# Nanobody substitutions against a Fibrobacter cold shock domain

The target is a cold shock domain-containing protein from Fibrobacter sp.

Target sequence: MPSGRVRFFNDIIGSGFIESECEPGVIRFSYRDISKTGYRIVNEGQRVAFKLLRTERGPVAVEIIPEADQQ

Starting nanobody, numbered sequentially along the chain: QVQLVESGGGLVQPGGRLRLSCAASGFTFSILLMQWYRQSPGTERELVAAIYFGKNRTDYGDSVKGRFTISRDNAKTTVYLEMNSLKPEDTATYYCSAADPDGWYWGRGTQVTVSS

Computed backbone of the complex, before any changes:
């Protein structure tokens, strides 16, 4: 399962971008695709694991799991 | 309908400067990110600069750091690329791109040529 860090998150819109070595550009995501962690909250710089989907509208991250034991 | 229109390209001598503009219109959703990419014939497209809407966070490609600056006009949906200390290797077609919650969009590009 690919991993990366949240580069940017707009908490008003509920969308953001992940940086990962698995993809040259940033990967778009929605807060709705953050796996259940209670509050579905991510912070910029936070490490996450995710599933990469390649769509006609570009790459998107789904099934996002914040990695709780990293600093 | 979504449109991205680049302008400001041209012919300039080495060491010169240019300012590119990208005007965005027709977006139904809020834009999250606008970027400049460039591509020379026979090469892959490379990231030049990115600006994230909402926090004024920016990213730059390694080859342009310190020479190029991306900025935006908050009153207009327009981003700029200030290009200083231009080199022949900066010669390329420069493309504007934008992302909203629904996907990625691209402009048609503007040519920049750095030659004596």
């Amino acid at each position: 399962m690919p991993s990366g860090r949240v580069r940017f998150f707009n908490d008003i819109i509920g969308s953001g971008f992940i940086e990962s070595e698995c993809e040259p550009g940033v990967i778009r995501f929605s807060y709705r695709d953050i796996s259940k962690t209670g509050y579905r909250i991510v912070n910029e710089g936070q490490r996450v694991a995710f599933k990469l989907l390649r769509t006609e509208r570009g790459p998107v991250a789904v099934e996002i799991i914040p990695e709780a034991d990293q600093q | 309908q979504v449109q991205l229109v680049e302008s400001g390209g041209g012919l300039v001598q080495p060491g010169g400067r240019l300012r590119l503009s990208c005007a965005a219109s027709g977006f139904t959703f809020s834009i999250l990110l606008m970027q400049w990419y460039r591509q020379s014939p026979g090469t892959e497209r490379e990231l030049v600069a990115a600006i994230y809407f909402g926090k004024n966070r920016t990213d730059y490609g390694d080859s342009v750091k310190g020479r190029f600056t991306i900025s935006r006009d908050n009153a207009k949906t327009t981003v700029y690329l200030e290009m200083n200390s231009l080199k022949p290797e900066d010669t390329a077609t420069y493309y504007c791109s934008a992302a909203d919650p629904d996907g990625w969009y691209w402009g048609r590009g503007t040519q920049v040529t750095v030659s004596s």

All structures and binding effects described here are computed predictions, not measurements.

## Round 1: D102N

D102N in the binder's CDR3 leaves predicted binding about the same. The aspartate forms a salt bridge and a backbone hydrogen bond with target R57, whereas neutral asparagine only grazes target R28 and R57. Those bonds apparently contribute little overall, and the starting sequence remains the working design.

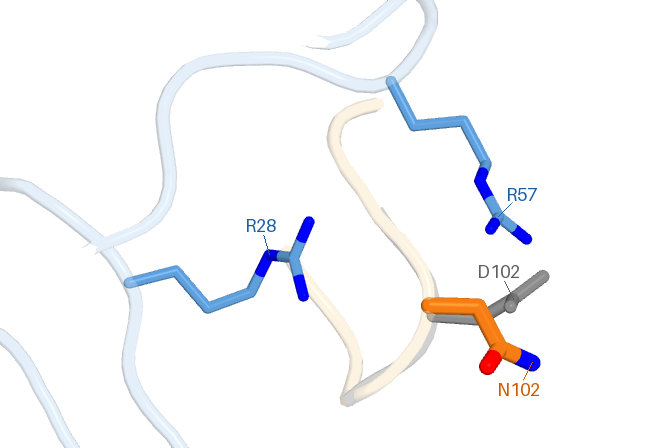
D102N near target R28 and R57, with the old side chain gray, the new one orange and target residues blue. In every panel, a dashed line is a polar contact in that particular model; only those that persist from model to model count as bonds in the text.

## Round 2: L33H

L33H in CDR1 is predicted to weaken binding. Leucine rests against target F17, a hydrophobic contact that a polar imidazole ring may suit poorly. The variant cannot be placed reliably on the target, so its contacts are unknown. L33 stays.

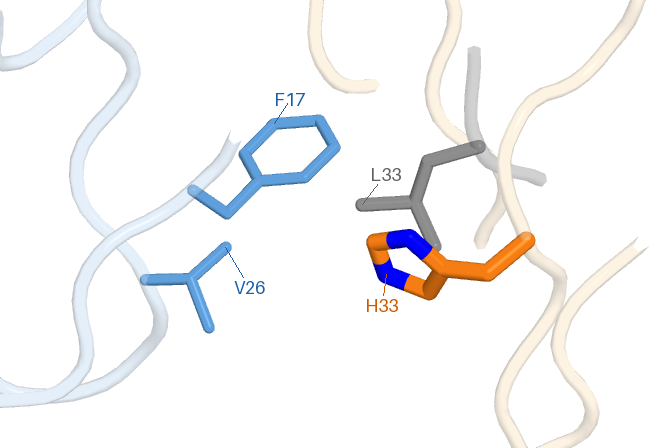
L33H beside target F17 and V26.

## Round 3: L33F + G103E

L33F + G103E ranks worse and is dropped. Phenylalanine enlarges the side chain facing target F17, while glutamate adds bulk and charge where the CDR3 glycine skims target R28 and R57. No dependable binding geometry emerges, and either substitution could be responsible.

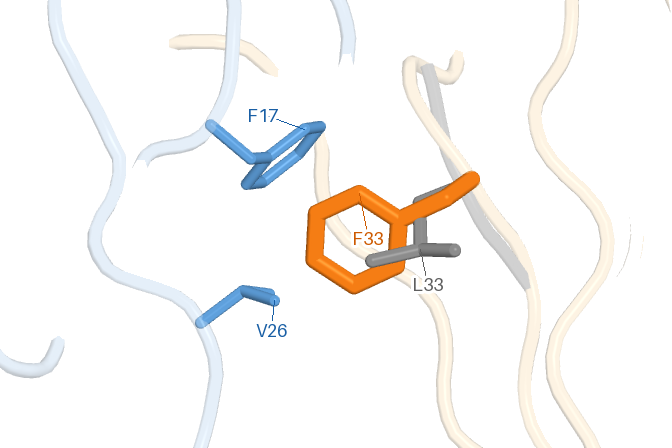
L33F with target F17 and V26, the variant laid onto the earlier design's pose.

## Round 4: Y52H + A99T

Predicted binding weakens with Y52H + A99T. In CDR2, Y52 lies against target R7, F8 and F17, and A99 in CDR3 also meets F17. Histidine offers less surface and threonine may crowd the site, but the modelled complex is too uncertain to confirm either idea. Neither is kept.

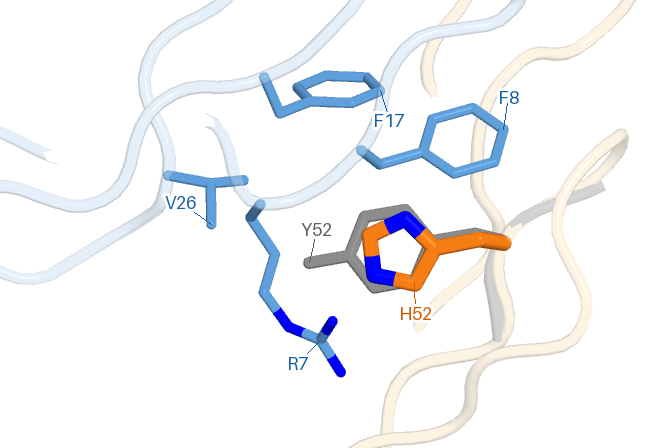
Y52H with target R7, F8, F17 and V26, the variant overlaid on the earlier design's pose.

## Round 5: L33Y + D100E

L33Y + D100E ranks below the working design and is discarded. Another ring replaces the leucine on target F17, and a longer acid replaces a CDR3 aspartate that only brushes target R28. The variant's placement is unreliable, and the two effects cannot be separated.

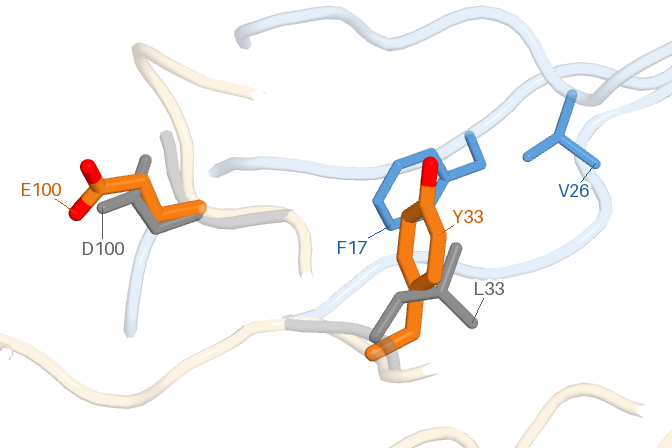
L33Y + D100E with target F17 and V26, the variant superimposed on the earlier design's pose.

## Round 6: L33F

On its own, L33F is predicted to weaken binding. The leucine contact with target F17 again gives way to an uncertain complex. Since phenylalanine is hydrophobic too, shape is the likelier problem: every ring tried here accompanies a worse result. Leucine is retained.

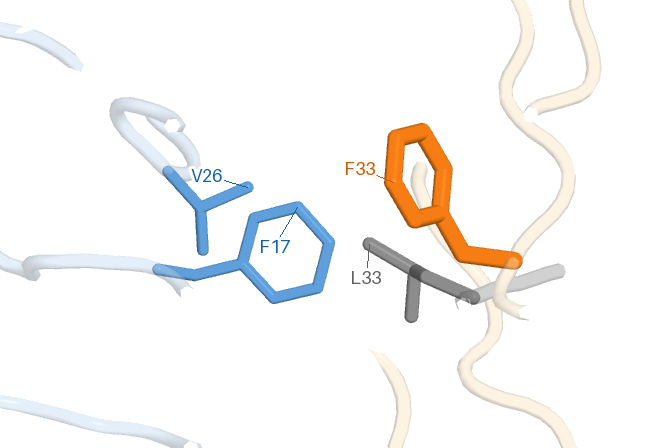
L33F next to target F17 and V26.

## Round 7: K55D + G103K

K55D + G103K ranks worse and is set aside. K55 in CDR2 contacts target F8, hydrogen-bonds to the target's F9 backbone and forms a salt bridge with target E44. Aspartate could repel E44, while lysine at binder position 103 could repel target R28 and R57. Without a trustworthy model, both explanations remain tentative.

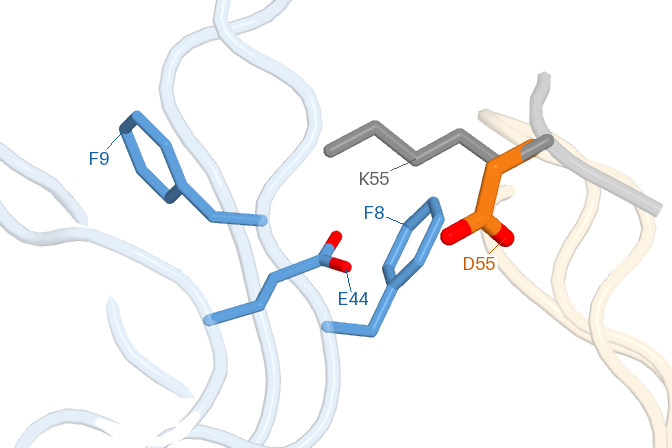
K55D with target F8, F9 and E44, the variant laid over the earlier design's pose.

## Round 8: F53I

F53I in CDR2 makes no appreciable difference to the ranking. Phenylalanine has only glancing contact with target F8 and N10, and isoleucine just reaches F8. The position appears peripheral, and the working design is unchanged.

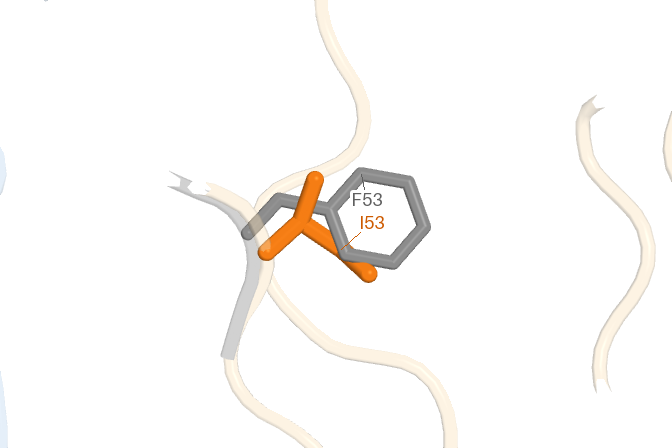
F53I, with no target residue close enough to be drawn.

## Round 9: L32Y + Y52F

L32Y + Y52F is predicted to weaken binding. L32 in CDR1 nestles against target I13, S15 and F17, where tyrosine may be too large. Y52F preserves the ring facing target R7, F8 and F17 but removes its hydroxyl. The model is inconclusive about the new contacts, and neither substitution is adopted.

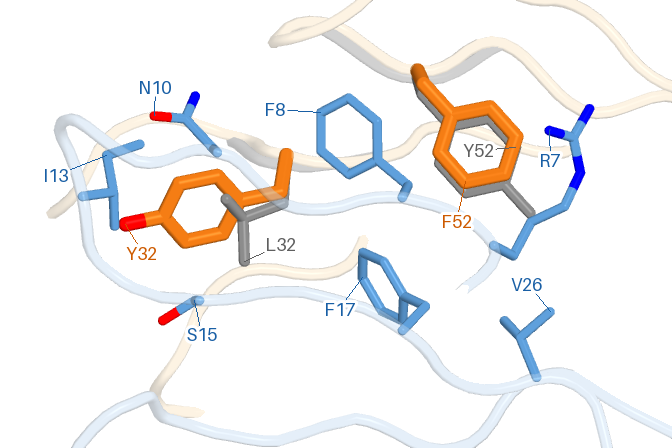
L32Y + Y52F with target R7, F8, N10, I13, S15, F17 and V26, the variant overlaid on the earlier design's pose.

## Round 10: L32F

L32F also ranks worse, so L32 stays. The variant has no well-defined position on the target. Together with round 9, this suggests that the surface formed by target I13, S15 and F17 accommodates a branched aliphatic side chain more readily than a rigid ring.

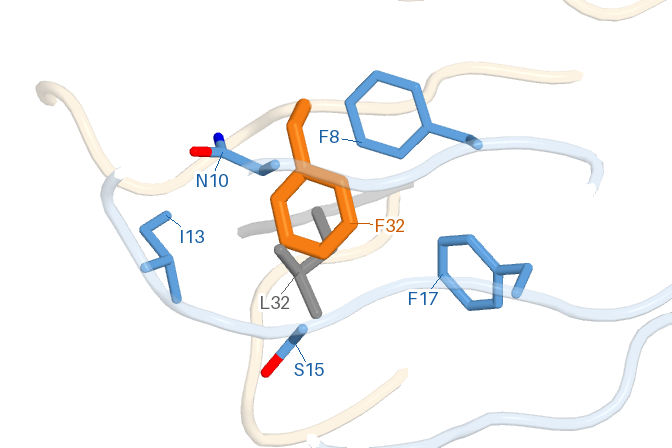
L32F among target F8, N10, I13, S15 and F17.

## Round 11: R57S

R57S in the binder's CDR2 is predicted to strengthen binding. The arginine forms a salt bridge with target E44 and a hydrogen bond to the backbone of target R7, but it also lies against R7, bringing positive charges together. Serine hydrogen-bonds to R7 without that repulsion.

Charge relief plausibly outweighs the lost salt bridge, even though binder K55 also gives up its hydrogen bond to target F9 and its close fit against E44. This variant becomes the working design.

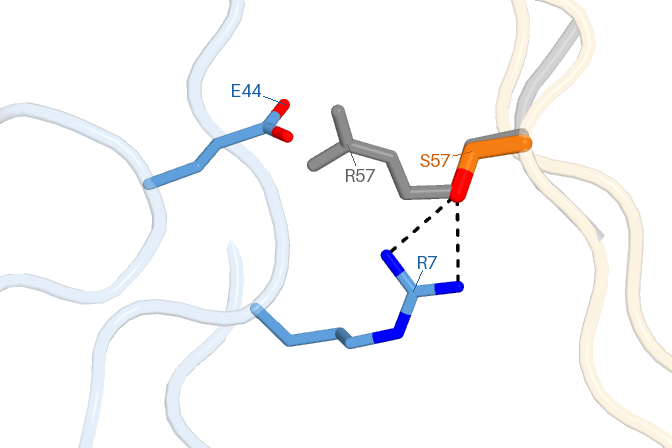
Binder R57S near target R7 and E44.

## Round 12: F53I + W104F

F53I + W104F ranks far better, and both substitutions enter the working design. I53 again only skims target F8. In CDR3, W104 contacts target F17 and V26, while the smaller F104 keeps these and adds target R28 and P59. The backbone hydrogen bond to target R57 survives. Elsewhere, binder L32, K55 and Y105 gain contact with target N10, E44 and R57, respectively.

A better-fitting ring at 104 is a reasonable explanation, given that F53I made little difference in round 8. However, W104F is never tested alone, so the gain belongs to the pair.

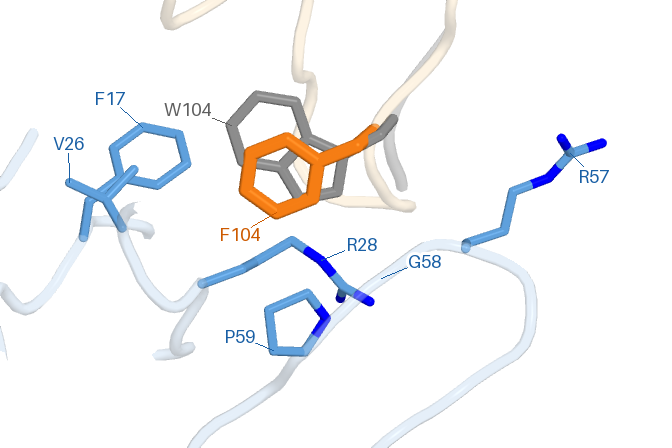
W104F with target F17, V26, R28, R57, G58 and P59.

## Round 13: D59Q + G103Q

D59Q + G103Q is predicted to weaken binding sharply. Binder D59 forms a salt bridge with target R7, despite sitting near the like-charged target E19. Glutamine trades that bridge for a hydrogen bond to E19, while Q103 settles against target R57.

Binder Y37 and F104 gain contact with target G25 and G58, but binder L32 and Y105 lose target N10 and R57. The missing bridge, a displaced CDR3 or both could explain the drop, and the pair is discarded.

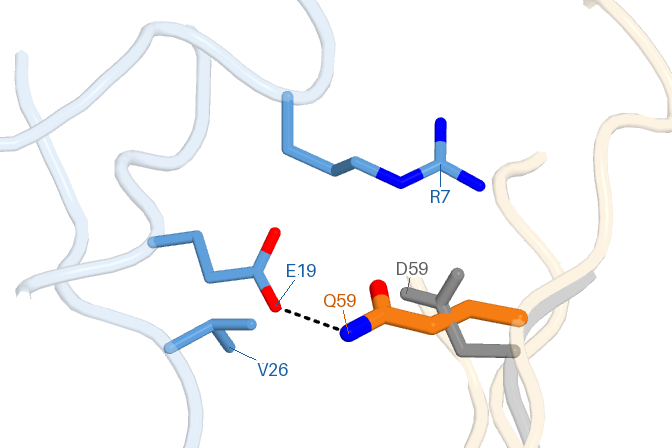
D59Q with target R7, E19 and V26.

## Round 14: S57T

With S57T, the ranking holds roughly level. Threonine loses serine's hydrogen bond to target R7 and only grazes that residue. This suggests that round 11 owes more to removing the arginine than to the new hydrogen bond. The working design keeps S57.

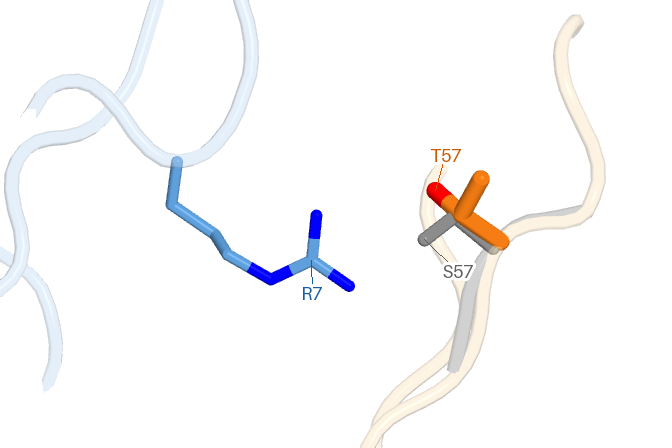
S57T beside target R7.

## Round 15: K55S + F104L

K55S + F104L ranks far worse and is not carried forward. Serine still touches target F8 but loses the salt bridge to target E44. Leucine preserves the backbone hydrogen bond to target R57 but loses the ring's contacts with target F17, V26, R28 and P59. Either loss could be costly.

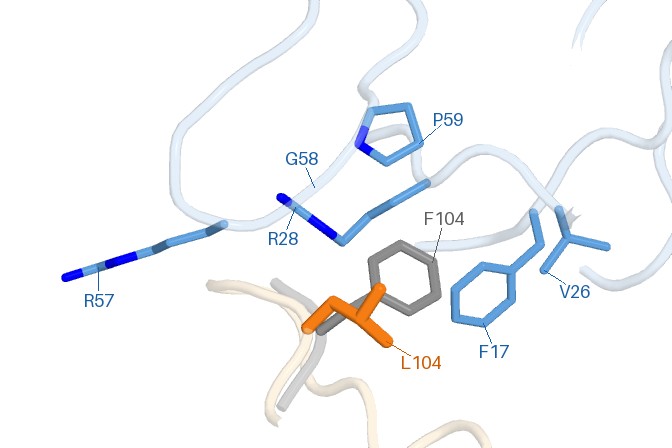
F104L with target F17, V26, R28, R57, G58 and P59.

## Round 16: F104Q

Binding is predicted to weaken with F104Q, so F104 stays. Like leucine, glutamine holds the backbone hydrogen bond to target R57 while losing contact with target F17, V26, R28 and P59. This single substitution supports the inference that the aromatic side chain matters, beyond what the backbone supplies.

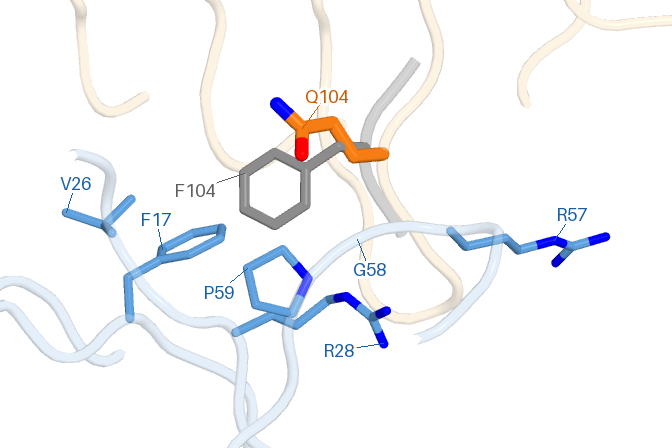
F104Q with target F17, V26, R28, R57, G58 and P59.

## The final design and what the target favors

The best design comes from round 12 and carries F53I + R57S + W104F. It ranks far better than the start, and its interface is modelled with confidence.

Final sequence: QVQLVESGGGLVQPGGRLRLSCAASGFTFSILLMQWYRQSPGTERELVAAIYIGKNSTDYGDSVKGRFTISRDNAKTTVYLEMNSLKPEDTATYYCSAADPDGFYWGRGTQVTVSS

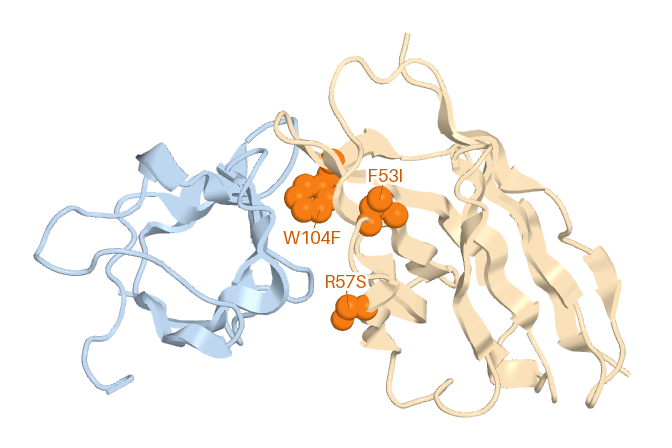
The final complex, with the target pale blue, the binder pale orange and side chains that differ from the start as orange spheres.

The predictions favor a close hydrophobic fit around target F17, supplied by binder L32, L33, Y52, A99 and F104. Leucine is preferred to the rings tried at 32 and 33, while the best design uses phenylalanine at 104 to span target F17, V26, R28 and P59. Y52 and A99 appear worth keeping, although they are only changed in pairs.

Around this core, the predictions favor a small neutral residue at binder position 57, serine or threonine, facing target R7. They also support retaining the salt bridges from binder K55 to target E44 and from binder D59 to target R7, again on evidence from paired substitutions. Binder positions 53 and 102 tolerate the replacements tried.

The changes to avoid, by these predictions, are rings at binder positions 32 and 33, a positive charge beside target R7 and loss of the aromatic ring at 104. Replacing binder G103 also warrants caution, since every pair that does so ranks worse.